User: The target is a DUF2288 domain-containing protein from a Cellvibrionales bacterium.

Its sequence, possibly just one domain, is: MNDNMLDNIYEQTSKIAWRELARFFAGGKVLLVDNSLNLVEVAAAVSSDSTKVVSQWVGANQLAAVSDEQALDWHQKDEHLWAVVTAPWVLVQLIKKQ

The starting design, a 79-residue minibinder, is: SRARRVILRLMIKVLLRRIRKYKRKAREAGDRELERRLEELERRVEENADSMTEEEFEAMVEEFEEIIREFRRRARRRR

Computed backbone of the complex, before any changes:
Amino acid sequence: MNDNMLDNIYEQTSKIAWRELARFFAGGKVLLVDNSLNLVEVAAAVSSDSTKVVSQWVGANQLAAVSDEQALDWHQKDEHLWAVVTAPWVLVQLIKKQ
Amino acid sequence: SRARRVILRLMIKVLLRRIRKYKRKAREAGDRELERRLEELERRVEENADSMTEEEFEAMVEEFEEIIREFRRRARRRR
Repeated sequence: MNDNMLDNIYEQTSKIAWRELARFFAGGKVLLVDNSLNLVEVAAAVSSDSTKVVSQWVGANQLAAVSDEQALDWHQKDEHLWAVVTAPWVLVQLIKKQ
Repeated sequence: SRARRVILRLMIKVLLRRIRKYKRKAREAGDRELERRLEELERRVEENADSMTEEEFEAMVEEFEEIIREFRRRARRRR
């Protein structure tokens, strides 16, 4: 993983309203990244075909689908998330309150 | 890529869970037509799970979402 890839992914990461992602959710393309992980690092691992670590995160539910119930809640609350595209997937992460 | 295959397998399992959830909802609502459509989709997803491409997965999700939109339309009429 080179530093140029990580910088490019960082620059492509954006804050976006969940409502703007509705068509990607309906298309089954949205993955939720647990807040224990670094979103840019997860995107980089998917982009670089790092299968072992991606399998570990999926198995631990740290990289998972968004449920229908969660999607409805986020829609109703007008939730905003960090998002980055790793085609065909859209990775999202809840914004931490500090 | 192999990492993308891992993710696709996850998302196929999620799709099957959603199909089964709505199969139960259609059965509880007495909607045999929609229940049958979901049963057929479930079978196709299961049969193709190991070989399914990302493009084929997208098509099956689109089919599922069409069924769900119809389920919601019928639910509104029942009220």

What is the site like?

Model: It combines nonpolar target residues, including Leu31, Val46, Val54, Leu63 and Trp89, with charged ones such as Lys29, Asp49, Asp68 and Glu69. The binder meets it with its first and third helices. All structures and binding effects here are model predictions, untested by experiment.

User: Is the binder worse after Ala3→Ile/Val6→Ala?

Model: Yes, it is predicted to bind worse. Originally, Ala3 sits against the target's Asp49 and Val54, with backbone hydrogen bonds to Asp49 and Thr51, while Val6 touches Ser55 and Val58. The variant cannot be placed reliably. Crowding at 3 or lost packing at 6 could be responsible.

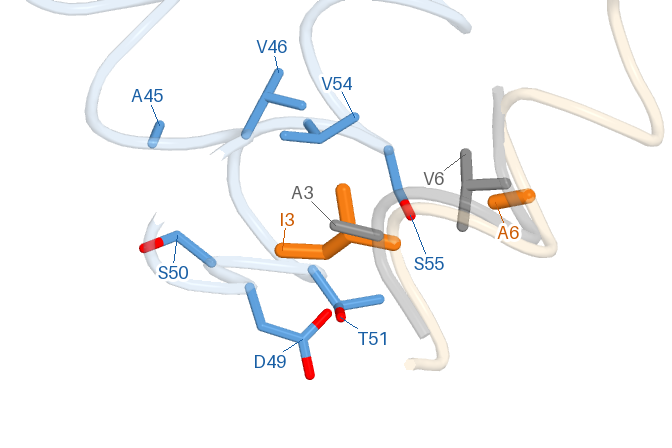
Ala3→Ile/Val6→Ala overlaid on the earlier pose near Asp49, Thr51, Val54 and Ser55, with old side chains gray, new ones orange and target residues blue. Throughout, dashed lines are the polar contacts of just the one model drawn; the text counts only contacts that most of the models share.

User: Any binding benefit from Ser1→Lys?

Model: None; it is a predicted liability. Ser1, at the binder's tip, hydrogen-bonds to the target's Asp49. Lysine offers a complementary charge, but the variant's pose is uncertain, so a short polar side chain may fit better.

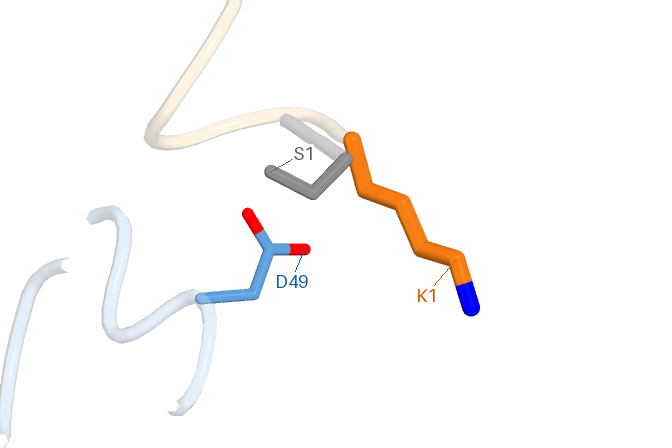
Ser1→Lys beside the target's Asp49.

User: With Arg4→Asn/Val6→Lys, would you call the binder stronger or weaker?

Model: Weaker, by prediction. In the first helix, Arg4 only grazes the target, including Trp89, whereas Val6 rests on Ser55 and Val58. No dependable pose emerges. A charge beside the target's Val58 may be unwelcome, but the two effects cannot be separated.

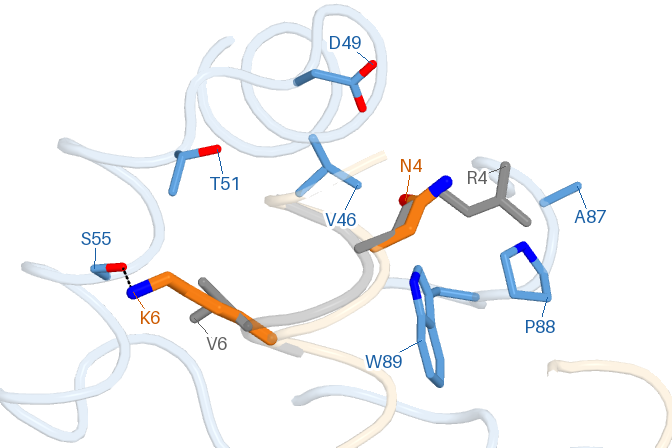
Arg4→Asn/Val6→Lys with the target's Asp49, Ser55 and Trp89.

User: What would you expect Arg18→Tyr to do to binding, if anything?

Model: Probably weaken it. Arg18, farther along the first helix, forms a salt bridge with the target's Asp68. Neutral tyrosine cannot replace that pairing, which may be why the model finds no convincing placement. The starting binder remains the working design.

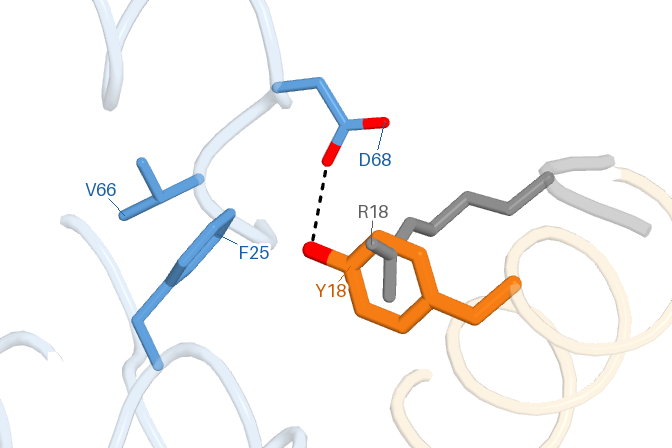
Arg18→Tyr near the target's Phe25, Val66 and Asp68.

User: Is the Arg2→Lys/Arg4→Asn variant a stronger binder than the working design?

Model: Yes, it is predicted to be far stronger, and it becomes the working design. Lys2 keeps arginine's backbone hydrogen bond to the target's Asp49 and its contact with Thr51. Asn4 gains a hydrogen bond to the target's Trp89. That bond is a plausible contributor, though neither substitution is isolated, and Asn4 also appears in the weaker variant with Lys6.

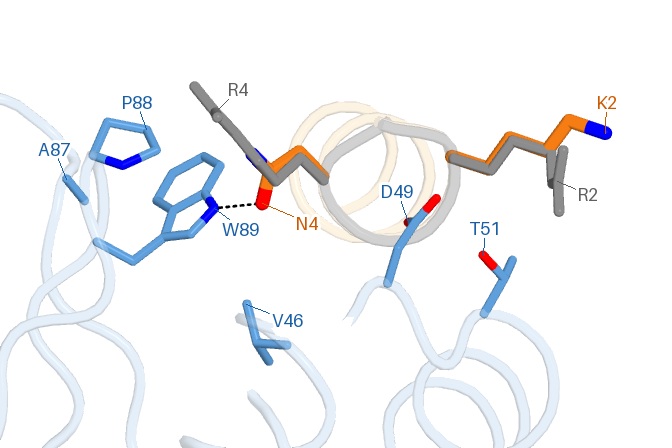
Arg2→Lys/Arg4→Asn with the target's Asp49, Thr51 and Trp89.

User: Does Lys2→Val weaken or strengthen binding?

Model: It weakens predicted binding. Valine retains both the backbone bond to the target's Asp49 and the packing on Thr51, so the contacts don't explain the drop. Losing a positive charge near Asp49 might matter.

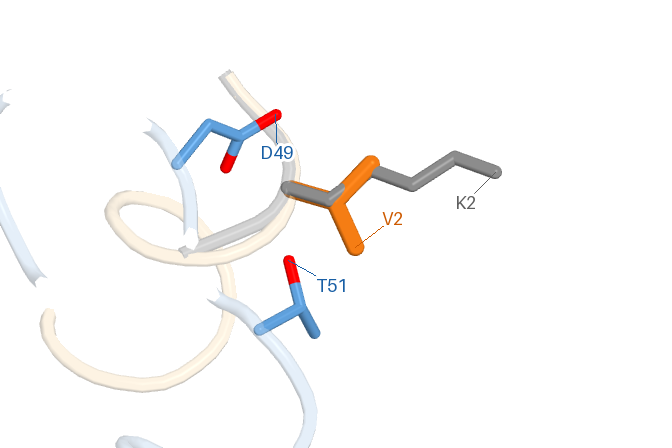
Lys2→Val beside the target's Asp49 and Thr51.

User: Is the binder worse than the working design after Ile7→His?

Model: Yes, far worse in the prediction. Ile7, in the first helix, nestles among the target's Leu31, Val46, Val54, Leu63 and Trp89. The variant has no trustworthy pose; a flat, polar ring presumably suits this hydrophobic pocket poorly.

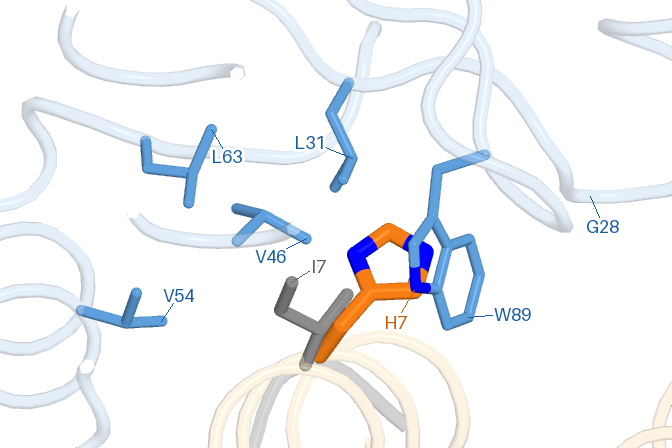
Ile7→His overlaid on the earlier pose among the target's Leu31, Val46, Val54, Leu63 and Trp89.

User: Any benefit from Ile7→Phe?

Model: None; the model makes it a large liability, again without a settled pose. Phenylalanine is nonpolar, so hydrophobicity alone seems insufficient. The pocket probably needs something close to isoleucine's size and branched shape.

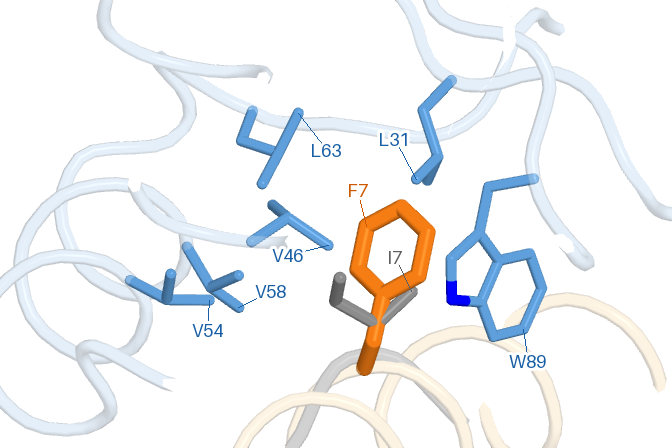
Ile7→Phe overlaid on the earlier pose among the target's Leu31, Val46, Leu63 and Trp89.

User: Would Val6→Trp/Leu10→Val give a stronger or weaker binder?

Model: A much weaker one is predicted. Val6 and Leu10, a helical turn apart, flank the target's Val58, and Leu10 also reaches Ala64. The variant's placement is unresolved. Tryptophan may be too bulky, valine too short, or both.

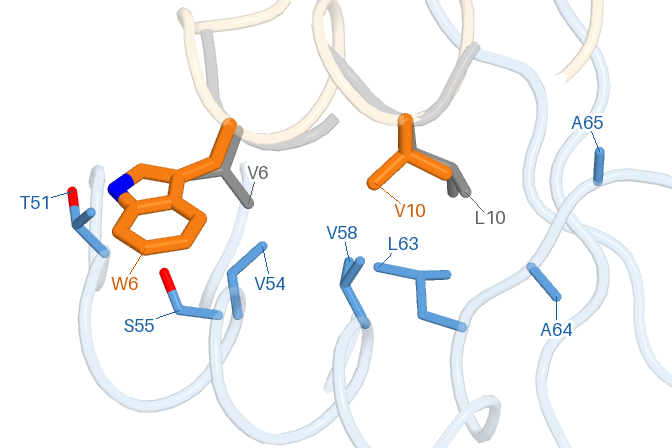
Val6→Trp/Leu10→Val overlaid on the earlier pose near the target's Ser55, Val58 and Ala64.

User: What do you expect from Ile7→Met/Arg18→His?

Model: Probably much weaker binding. This puts a flexible, unbranched chain in Ile7's pocket and a shorter, mostly neutral one opposite the target's Asp68. No reliable pose results. Both positions also fare poorly when changed alone, so either could contribute.

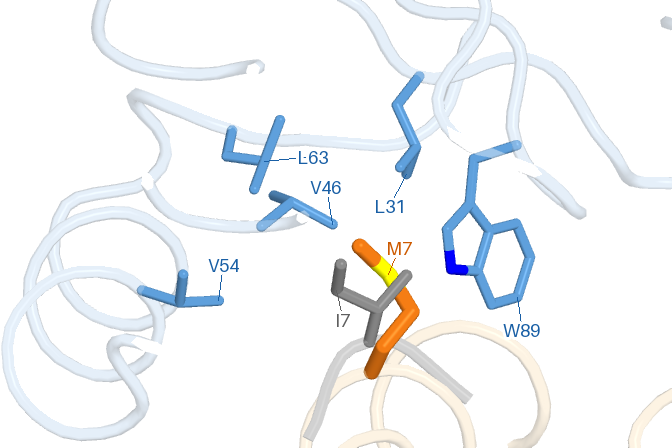
Ile7→Met overlaid on the earlier pose among the target's Leu31, Val46, Val54, Leu63 and Trp89.

User: Is the Glu54→Leu variant stronger than the working design?

Model: Yes, stronger by prediction, and it is carried forward. The binder's position 54, in the third helix, lies against the target's Pro88 before and after. Leucine likely makes a better partner for proline's nonpolar ring than charged glutamate does.

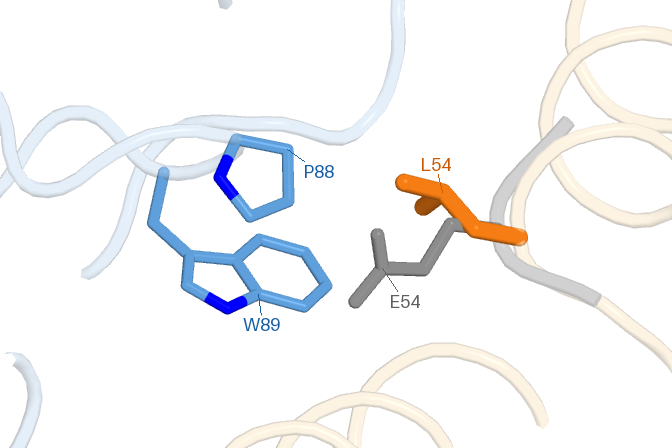
Glu54→Leu beside the target's Pro88 and Trp89.

User: Does Leu8→Gly weaken or strengthen binding?

Model: It sharply weakens computed binding. In the working design Leu8 only brushes the target's Trp89, as does glycine, but the binder's Lys21 loses its salt bridge to the target's Asp68. Glycine may loosen the first helix, with effects beyond its own position.

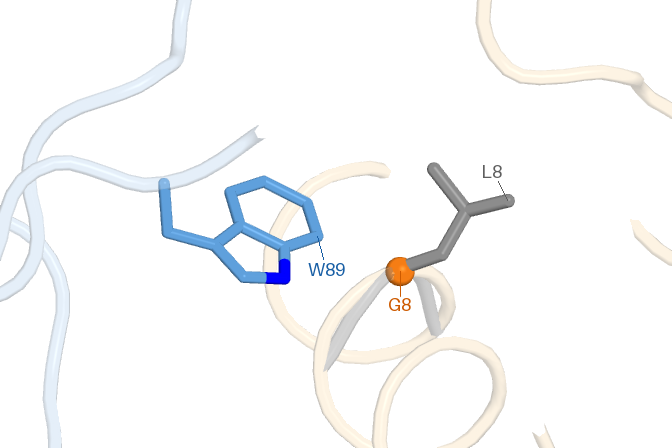
Leu8→Gly near the target's Trp89.

User: Is the binder worse after Val6→Phe/Ile7→Ala?

Model: Yes, it is expected to bind far worse. A large ring replaces the valine against the target's Ser55 and Val58, while a lone methyl replaces the pocket-filling isoleucine. The model cannot position the variant with confidence. An underfilled pocket is plausible, but so is crowding at 6.

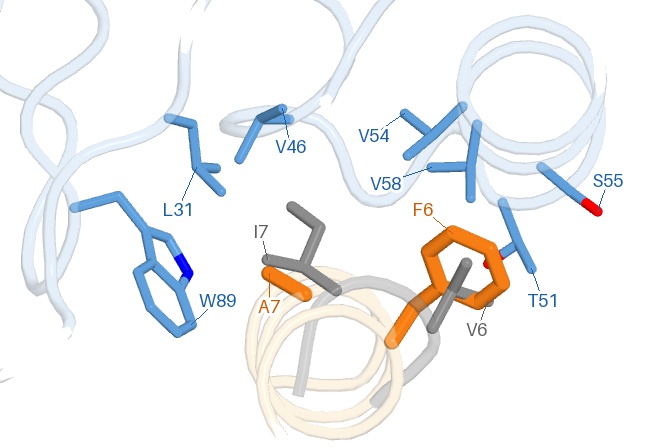
Val6→Phe/Ile7→Ala with the target's Leu31, Val46, Ser55, Val58 and Trp89.

User: Any benefit from Ser1→Tyr/Val6→Tyr?

Model: None; it is a large predicted liability, and the pose is unclear. Bulky rings may disturb serine's hydrogen bond to the target's Asp49, valine's fit against Ser55 and Val58, or both. Val6 is never changed alone, so its share stays uncertain.

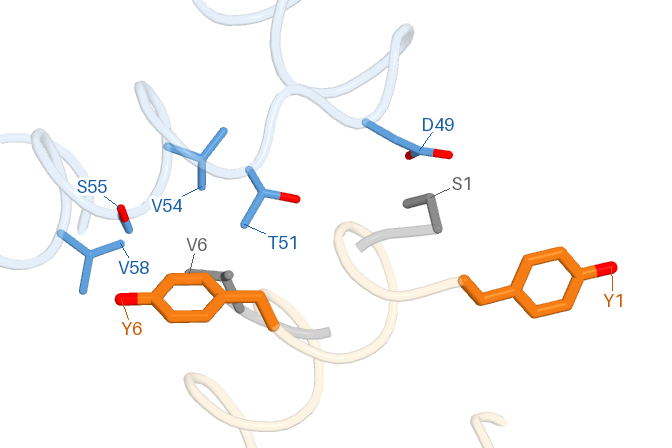
Ser1→Tyr/Val6→Tyr near the target's Asp49, Ser55 and Val58.

User: Would Leu54→Ile make the binder stronger or weaker?

Model: Neither; predicted binding is comparable, and leucine stays. Both side chains lean on the target's Pro88, suggesting that this spot rewards nonpolar contact without being particular about branching.

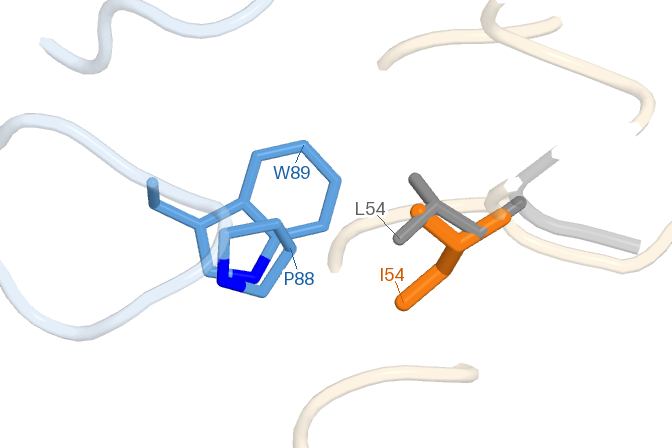
Leu54→Ile beside the target's Pro88 and Trp89.

User: What would you expect Phe57→Tyr to do to binding?

Model: Probably strengthen it greatly, and this becomes the working design. In the third helix, Phe57 lies over the target's Gly28. Tyrosine keeps that contact and adds a hydrogen bond to Gly28's backbone. With no side chain, glycine leaves its backbone accessible, and the added hydroxyl likely exploits this.

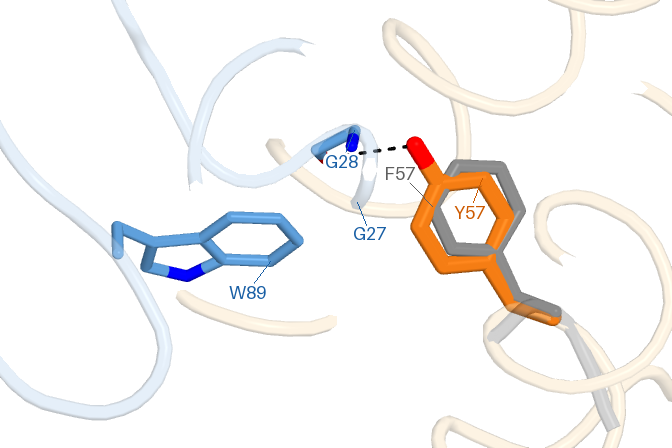
Phe57→Tyr by the target's Gly27, Gly28 and Trp89.

User: Is the Tyr57→Thr variant stronger than the working design?

Model: No, it is modelled as far weaker. Threonine has a hydroxyl too, but makes no lasting target contact, presumably lacking the ring's reach. The first helix's packing also changes: Met11 gains the target's Gly28 but loses Leu31 and Ala65, and Ile7 loses Leu63. Tyrosine stays.

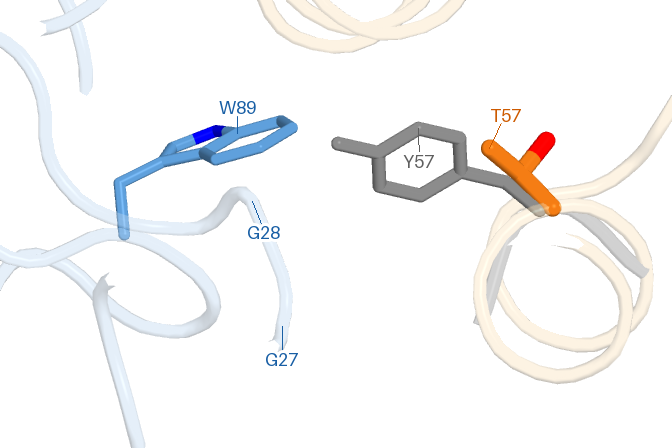
Tyr57→Thr by the target's Gly27, Gly28 and Trp89.

User: Which design is best overall?

Model: The one carrying Arg2→Lys/Arg4→Asn/Glu54→Leu/Phe57→Tyr. It is predicted to bind far better than the starting design, with a confidently modelled interface.

Its sequence is: SKANRVILRLMIKVLLRRIRKYKRKAREAGDRELERRLEELERRVEENADSMTLEEYEAMVEEFEEIIREFRRRARRRR

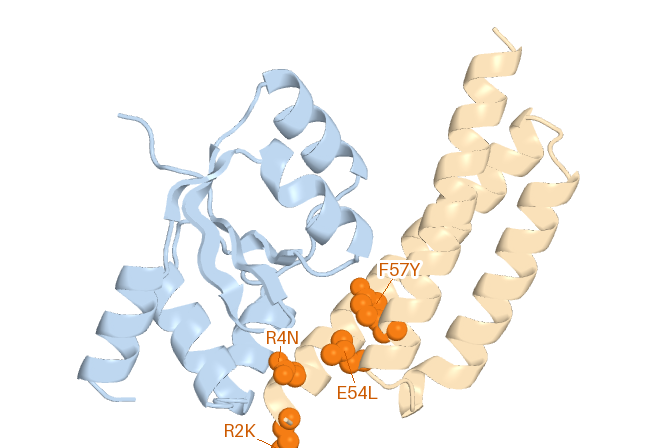
The final complex, with the target pale blue, the binder pale orange and side chains that differ from the start as orange spheres.

User: What does this target want from a binder?

Model: The predictions favor a first helix with isoleucine at 7 filling the target's hydrophobic pocket, supported by nonpolar Ala3, Val6, Leu10 and Met11. Around that core they favor polar partners: the binder's Ser1 and the backbone of 2 and 3 for the target's Asp49, and positive Arg18 and Lys21 for its Asp68 and Glu69. Lys2 and Asn4 are favored as a pair, with Asn4 bonding to the target's Trp89.

On the third helix, they favor leucine or isoleucine at 54 against the target's Pro88, and tyrosine at 57 to reach its Gly28 backbone.

They disfavor rings at 7, glycine at 8, lysine at 1, valine at 2, losing the charge at 18 and shortening 57. Bulky or charged residues at 6 also look best avoided, though that evidence comes only from paired substitutions.